# Substitutions in a minibinder for a UvdE-family endonuclease

The target is a Paenibacillus protein of the UV-endonuclease UvdE family, possibly a single domain of it. Its binding site combines exposed strand edges, hydrophobic helix faces and loops bearing acidic residues.

Target sequence: MTLENDDKTFTAQETLAVCQNLGVPMVLDIHHQWVNNDGEKPWELWSDILKTWQGNLAQADATLDQPLPPKIHVSSPKSPTELRSHADGVEVAPLLAFLREIAPYTPALDVMIEAKSKDTALFDLMKDLSNFSEEGVKILSEASVEVLA

Starting binder, 85 residues: MIRVYFFMRLSGGGFILSIIKNGNPETLRFEADDDDDDDDDVSVYAEPLEGDIVLAYIRNGNRLVRLRVTRREYRQIIRRFRRVQ

Here is the predicted structure of the unmutated complex.
């Protein structure tokens, strides 16, 4: 069982507090946090969010030698006011800023892209990421990257 | 440094996902078919094969993909298909 912050009701801080009380992992949604927040940057919560992935419920199969990575979600805009000319995919700049901030203490991350109406969203994001190859971004596969801090 | 592994559902029920397999990042791609129902239930299950290796199955409708993966790799796969709910 995991909980995710949304774009209207529960901010990332509120969701984190519930996850900490219940001992369940928090899935941070970057785009939801961007439009619905308490004034914080998303990486400011990350060390506490990461701790929610290190508890017994998150690692229920104790036979694994190493823990599974934490998971975040990256969504496309959902409102008419966000369907402007840039509605073609996932915005690389906010994602990359987040990744660089957490990279020193987060060795791996699973990212789910929730852009059902845009089959090319992941391809476009990977192409955008490839433009940062001289700035610490290394393409590892069609759907994975490595980011230096 | 951070390694990032993406997952995305495609229209028509296909998927793109990345895992670590044999120490290397690998991308697995499920072809979408002509079915427009992208909310189809996907079954992910496995049976023991040898030691830490399992035979994983990803079923979407009538299509089935089989993979020989470690238990850790299998856990990565099932996490891709679990939604936050």
């Amino acid at each position: 069982m995991t909980l995710e912050n949304d774009d209207k009701t529960f901010t990332a801080q509120e969701t984190l507090a519930v996850c900490q009380n219940l001992g369940v992992p928090m899935v941070l949604d970057i785009h939801h946090q961007w439009v619905n927040n308490d004034g914080e940057k998303p990486w400011e919560l990350w060390s506490d969010i990461l701790k929610t992935w290190q508890g017994n419920l998150a690692q229920a199969d104790a036979t694994l030698d190493q823990p599974l990575p934490p998971k975040i979600h990256v969504s496309s805009p959902k409102s008419p006011t966000e369907l402007r000319s840039h509605a073609d995919g996932v915005e690389v700049a906010p994602l990359l800023a987040f990744l660089r901030e957490i990279a020193p203490y987060t060795p791996a991350l699973d990212v789910m892209i929730e852009a059902k109406s845009k089959d090319t969203a992941l391809f476009d994001l990977m192409k955008d990421l490839s433009n940062f190859s001289e700035e610490g971004v290394k393409i590892l596969s069609e759907a994975s990257v490595e980011v230096l801090a | 440094m951070i390694r990032v592994y993406f997952f995305m559902r495609l229209s028509g029920g296909g998927f793109i996902l990345s895992i670590i397999k044999n120490g290397n990042p690998e991308t697995l791609r499920f072809e979408a078919d002509d079915d427009d129902d992208d909310d189809d239930d996907v079954s992910v299950y496995a049976e023991p094969l040898e030691g830490d290796i399992v035979l994983a199955y990803i079923r979407n409708g009538n299509r089935l993909v089989r993979l020989r993966v470690t238990r850790r790799e299998y856990r990565q796969i099932i996490r891709r298909f679990r939604r936050v709910q």

All structures and binding effects described here are computed, not measured. Each variant is made from the running best, initially the starting binder, and compared with it. Substitutions always refer to the binder.

1. Q: Is F6W with R83L bad news for binding? A: No, predicted binding is about the same. In the binder's first strand, Trp6 keeps most of the hydrophobic contacts of Phe6, adding target Leu95 and Val145 but losing Leu129. In the binder's helix, Leu83 reaches target Met112, where Arg83 had no steady partner. The pocket seems to accept another large aromatic ring. Neither substitution is kept.

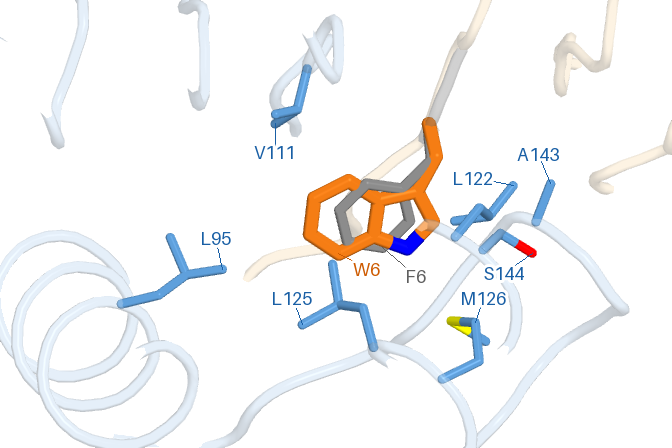
F6W near target Leu95, Val111 and Met126, with the old side chain gray, the new one orange and target residues blue. Dashes in these pictures mark polar contacts in a single prediction; a bond that most other predictions lack is treated as absent in the text.

2. Q: Could F6N with R80K weaken the interaction? A: Yes, it is predicted to weaken greatly, and the pair is dropped. The variant cannot be placed reliably on the target, so its contacts are unknown. Lysine preserves the charge that binder Arg80 offers target Asp110, making polar asparagine in the hydrophobic pocket the likelier cause, though it is not tested alone.

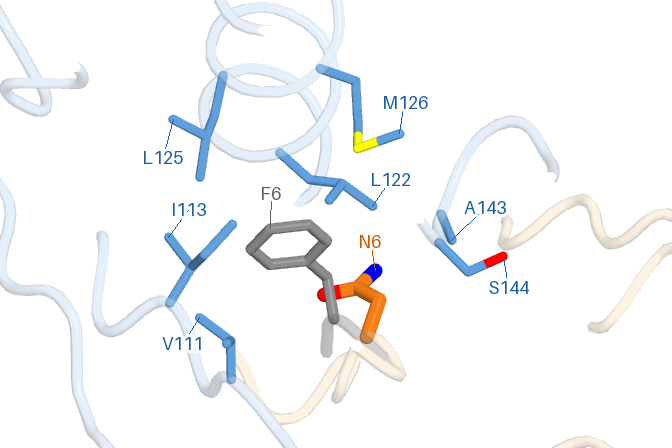
F6N with target Val111, Ile113, Leu122 and Met126.

3. Q: Does R80E improve affinity? A: No, predicted affinity is steady, and Arg80 stays. Reversing this helix charge replaces a salt bridge to target Asp110 with one to target Lys71, while binder Arg79 takes over Asp110. These new pairings may offset having Glu80 close to a like charge.

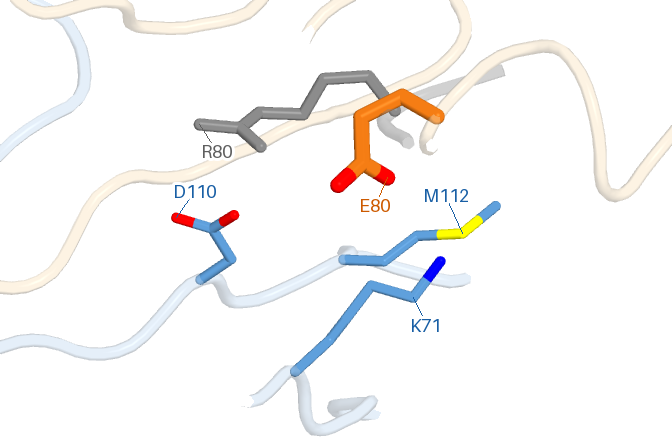
R80E beside target Lys71, Asp110 and Met112.

4. Q: Is R72D affinity-enhancing, affinity-reducing or affinity-neutral? A: Strongly affinity-enhancing, by prediction, and it becomes the running best. In the binder's helix, Arg72 lies against target Leu64, Gln66 and Leu68 and hydrogen-bonds to that loop's backbone. Asp72 instead bonds to the backbone of target Asp65, despite their like charges. Elsewhere, binder Phe7 gains target Asp110 and binder Gln76 gains target Leu68. Removing the long arginine may let the binder settle better.

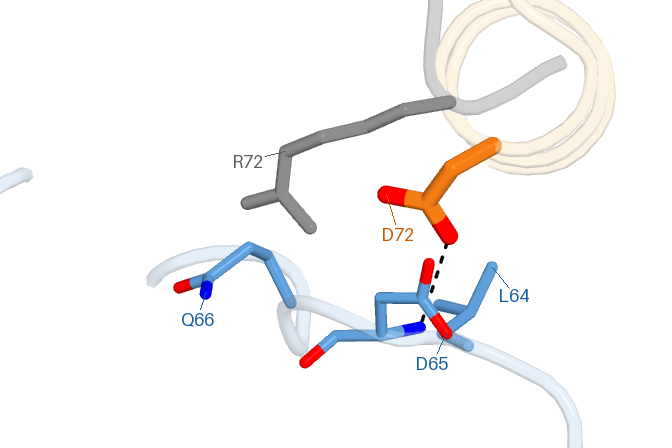
R72D near target Leu64, Asp65 and Gln66, with the old binder overlaid on the new pose.

5. Q: Is R79K bad news for binding? A: No, the prediction is neutral, and Arg79 stays. Lysine at this helix position still touches target Leu68 but loses the salt bridge to target Asp61, suggesting that this bridge contributes little.

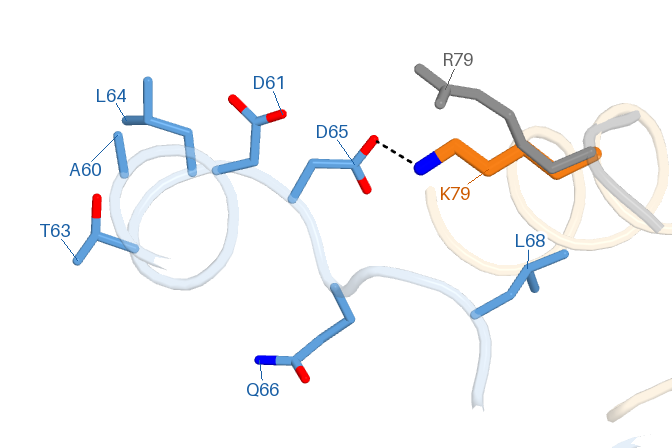
R79K near target Asp61, Leu64 and Leu68.

6. Q: Could R83F weaken the interaction? A: Yes, modelled binding is weaker, so Arg83 stays. In the running best, this helix arginine touches target Leu68 and Lys71, hydrogen-bonds to the Pro69 backbone and forms a salt bridge with Asp110. Phenylalanine keeps only the Lys71 contact. Its ring offers neither charge nor a hydrogen-bond donor, which probably explains the loss.

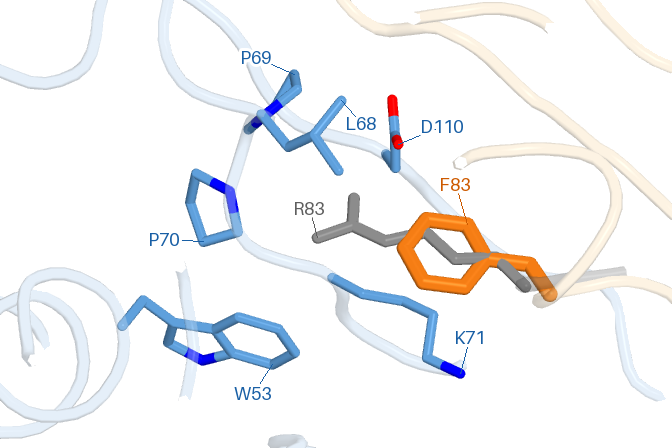
R83F among target Leu68, Pro69, Lys71 and Asp110.

7. Q: Does M8A improve affinity? A: No, predicted affinity drops sharply, and Met8 stays. Both side chains touch target Ile113 and Leu122 from the first strand, so their partners alone do not explain the drop. Alanine plausibly leaves hydrophobic space unfilled, and neighbouring binder residues also lose contacts with target Asp110 and Met112.

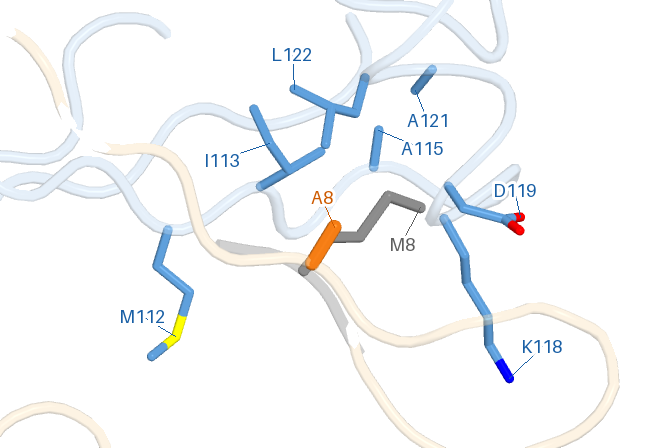
M8A near target Ile113, Asp119 and Leu122.

8. Q: Is F7L with I19F affinity-enhancing, affinity-reducing or affinity-neutral? A: Affinity-enhancing in the model, and both join the running best. Like Phe7, binder Leu7 touches target Asp110 and Met112 and makes backbone hydrogen bonds with Val111 and Ile113. Binder Tyr5 gains target Pro69, while position 19, in the second strand, has no steady target contact before or after. Leucine may fit better or Phe19 may support the fold, but their effects cannot be separated.

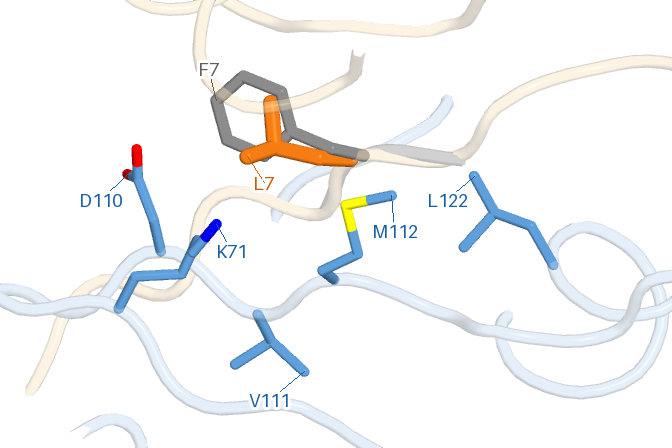
F7L beside target Asp110, Val111 and Met112.

9. Q: Is L7P bad news for binding? A: Yes, predicted binding suffers badly, and Leu7 stays. Proline still touches target Asp110 and Met112, but the backbone hydrogen bonds with Val111 and Ile113 disappear. With no amide hydrogen and a constrained backbone, it probably disrupts strand pairing between the proteins.

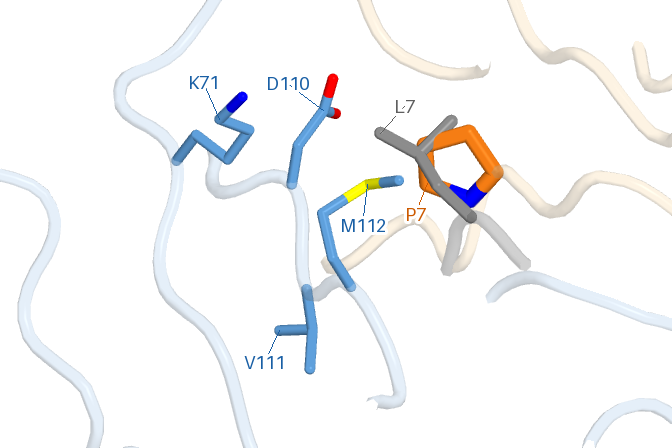
L7P beside target Asp110, Val111 and Met112.

10. Q: Could R3F weaken the interaction? A: Unlikely; it is expected to stay similar, and Arg3 is retained. Phenylalanine trades the salt bridge with target Glu146 for packing against Glu146 and Ala108. Backbone bonds to target Pro107 and Leu109 persist, and may matter more than charge at this strand position.

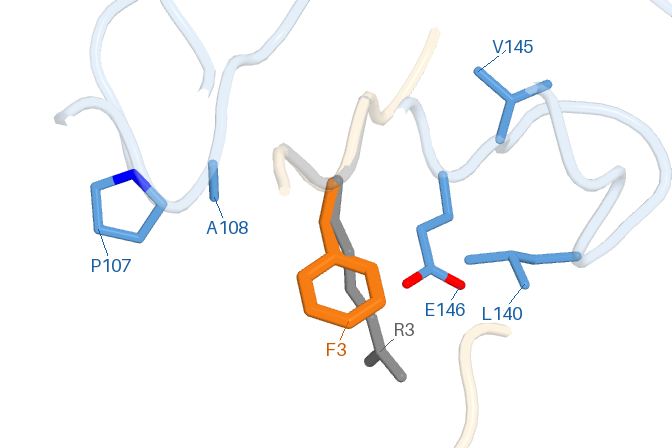
R3F near target Ala108, Leu140 and Glu146.

11. Q: Does G13N with R79L improve affinity? A: No, computed affinity is steady, and neither is kept. Position 13, in the binder's second strand, has no lasting target partner either way. Leu79 loses arginine's hydrogen bond to the backbone of target Gln66 but still meets Leu64 and Leu68, so that bond appears dispensable.

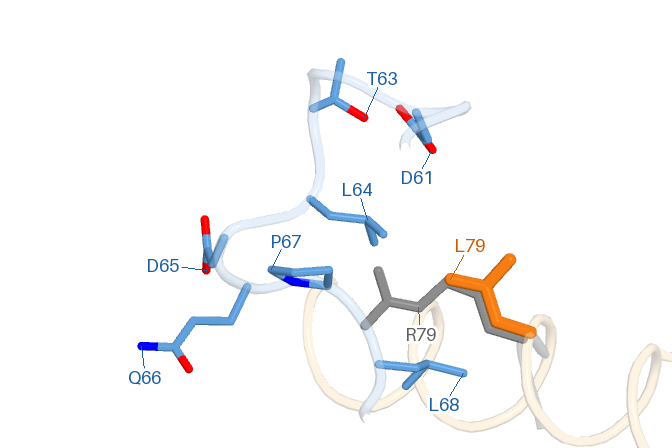
R79L near target Leu64, Gln66 and Leu68.

12. Q: Is M1E with R79A affinity-enhancing, affinity-reducing or affinity-neutral? A: Affinity-neutral, by prediction, leaving the running best unchanged. At the binder's tip, Glu1 still touches target Glu146 and Leu148, although it shares the former's charge. Binder Ala79 keeps only target Leu68, losing Leu64 and Gln66. Neither original side chain seems essential.

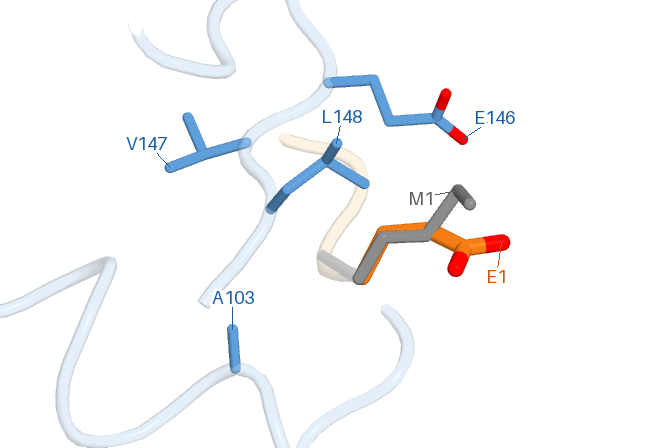
M1E beside target Glu146 and Leu148.

13. Q: Is F6M with R75L bad news for binding? A: No, modelled binding is similar, and neither is carried forward. Binder Met6 loses target Leu95, Ile113, Leu129 and Val145 but holds Val111, Leu122, Leu125 and Met126. In the helix, Leu75 exchanges a salt bridge with target Asp65 for contact with Leu64. A flexible hydrophobic chain apparently fills enough of the pocket around position 6.

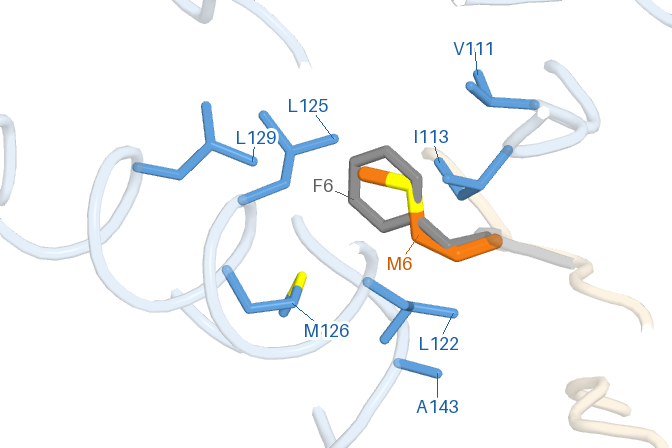
F6M among target Val111, Leu122, Leu125 and Met126.

14. Q: Could V4G weaken the interaction? A: Unlikely; predicted binding stays similar, and Val4 is retained. Glycine gives up this strand position's packing against target Leu99, Val111 and Val145 while preserving the backbone bond to Val145. The contacts do not explain why losing that packing costs so little.

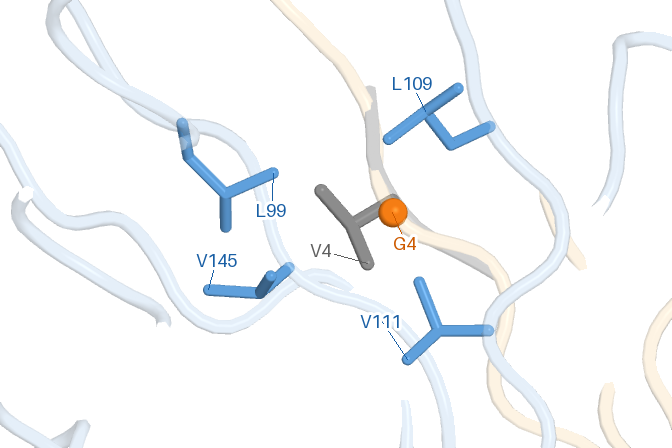
V4G near target Leu99, Val111 and Val145.

15. Q: Does R29A with R79Q improve affinity? A: No, predicted affinity holds steady, and both arginines stay. In the binder's third strand, Ala29 loses contact with target Phe123 and the salt bridge to Glu142. Binder Gln79 keeps target Leu68 and moves its hydrogen bond from the backbone of Gln66 to that of Asp61. Both positions look tolerant.

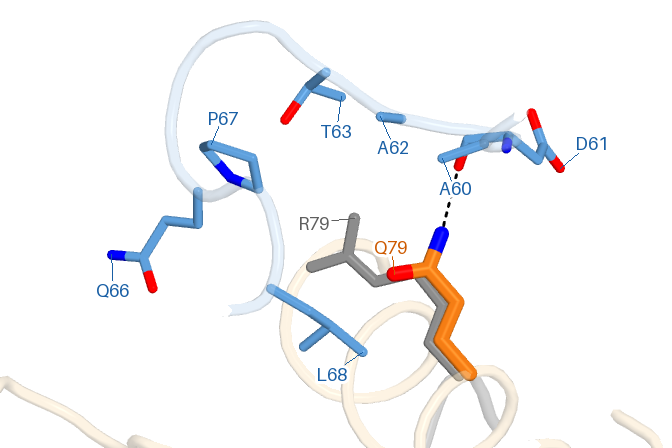
R79Q near target Asp61, Gln66 and Leu68.

16. Q: Is D72T with R80K affinity-enhancing, affinity-reducing or affinity-neutral? A: Affinity-neutral in the model, and neither is adopted. Binder Thr72 removes the like charge near target Asp65 and only grazes Gln66. Binder Lys80 preserves the contact with target Leu68 and the salt bridge to Asp110. This suggests that R72D helps by removing arginine more than by adding a negative charge.

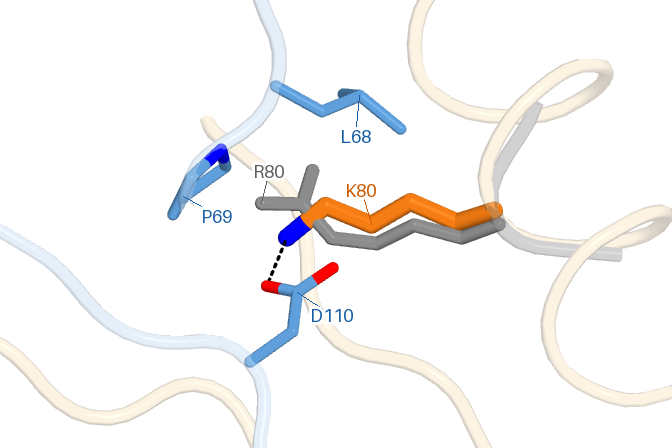
R80K beside target Leu68, Pro69 and Asp110.

17. Q: Is L7V bad news for binding? A: Yes, predicted binding suffers, and Leu7 stays. Valine maintains the backbone pairing and the contact with target Met112 but no longer reaches Asp110. Binder Val84 also loses target Met112, and binder Ile2 loses target Leu99. The shorter, beta-branched side chain probably covers this surface less well.

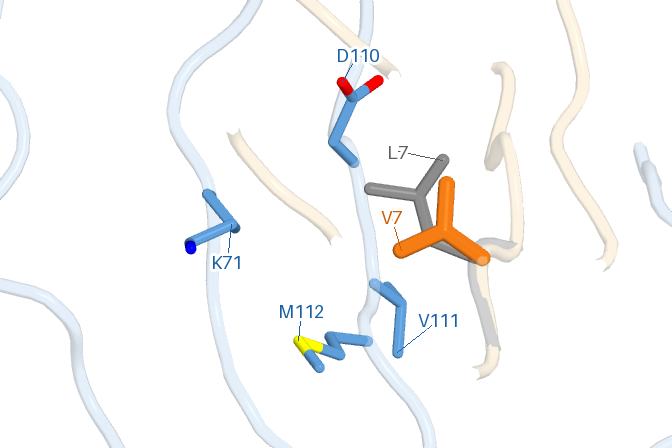
L7V beside target Asp110, Val111 and Met112.

The best design overall is variant 8, which carries R72D, F7L and I19F and is predicted to bind far better than the starting binder.

Final sequence: MIRVYFLMRLSGGGFILSFIKNGNPETLRFEADDDDDDDDDVSVYAEPLEGDIVLAYIRNGNRLVRLRVTRDEYRQIIRRFRRVQ

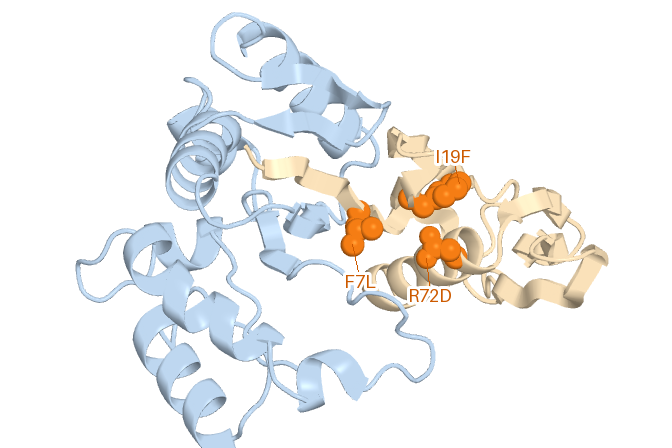
The whole final complex, with the target pale blue, the binder pale orange and side chains that differ from the start as orange spheres.

The predictions favor a binder whose first strand pairs with the target's backbone along Pro107 to Ile113 and Ala143 to Val147. Binder position 6 suits a large hydrophobic side chain such as phenylalanine, tryptophan or methionine. Position 7 favors leucine over valine, and position 8 strongly favors methionine over alanine. Binder Ile2 also packs extensively, though it is untested.

On the binder's helix, the predictions favor a short side chain such as aspartate or threonine at 72, and arginine at 83 to reach target Pro69 and Asp110. Binder positions 1, 3, 4, 13, 29, 75, 79 and 80 tolerate the substitutions tried. The choices to avoid are proline or valine at 7, alanine at 8, arginine at 72, phenylalanine at 83 and, probably, a small polar residue at 6.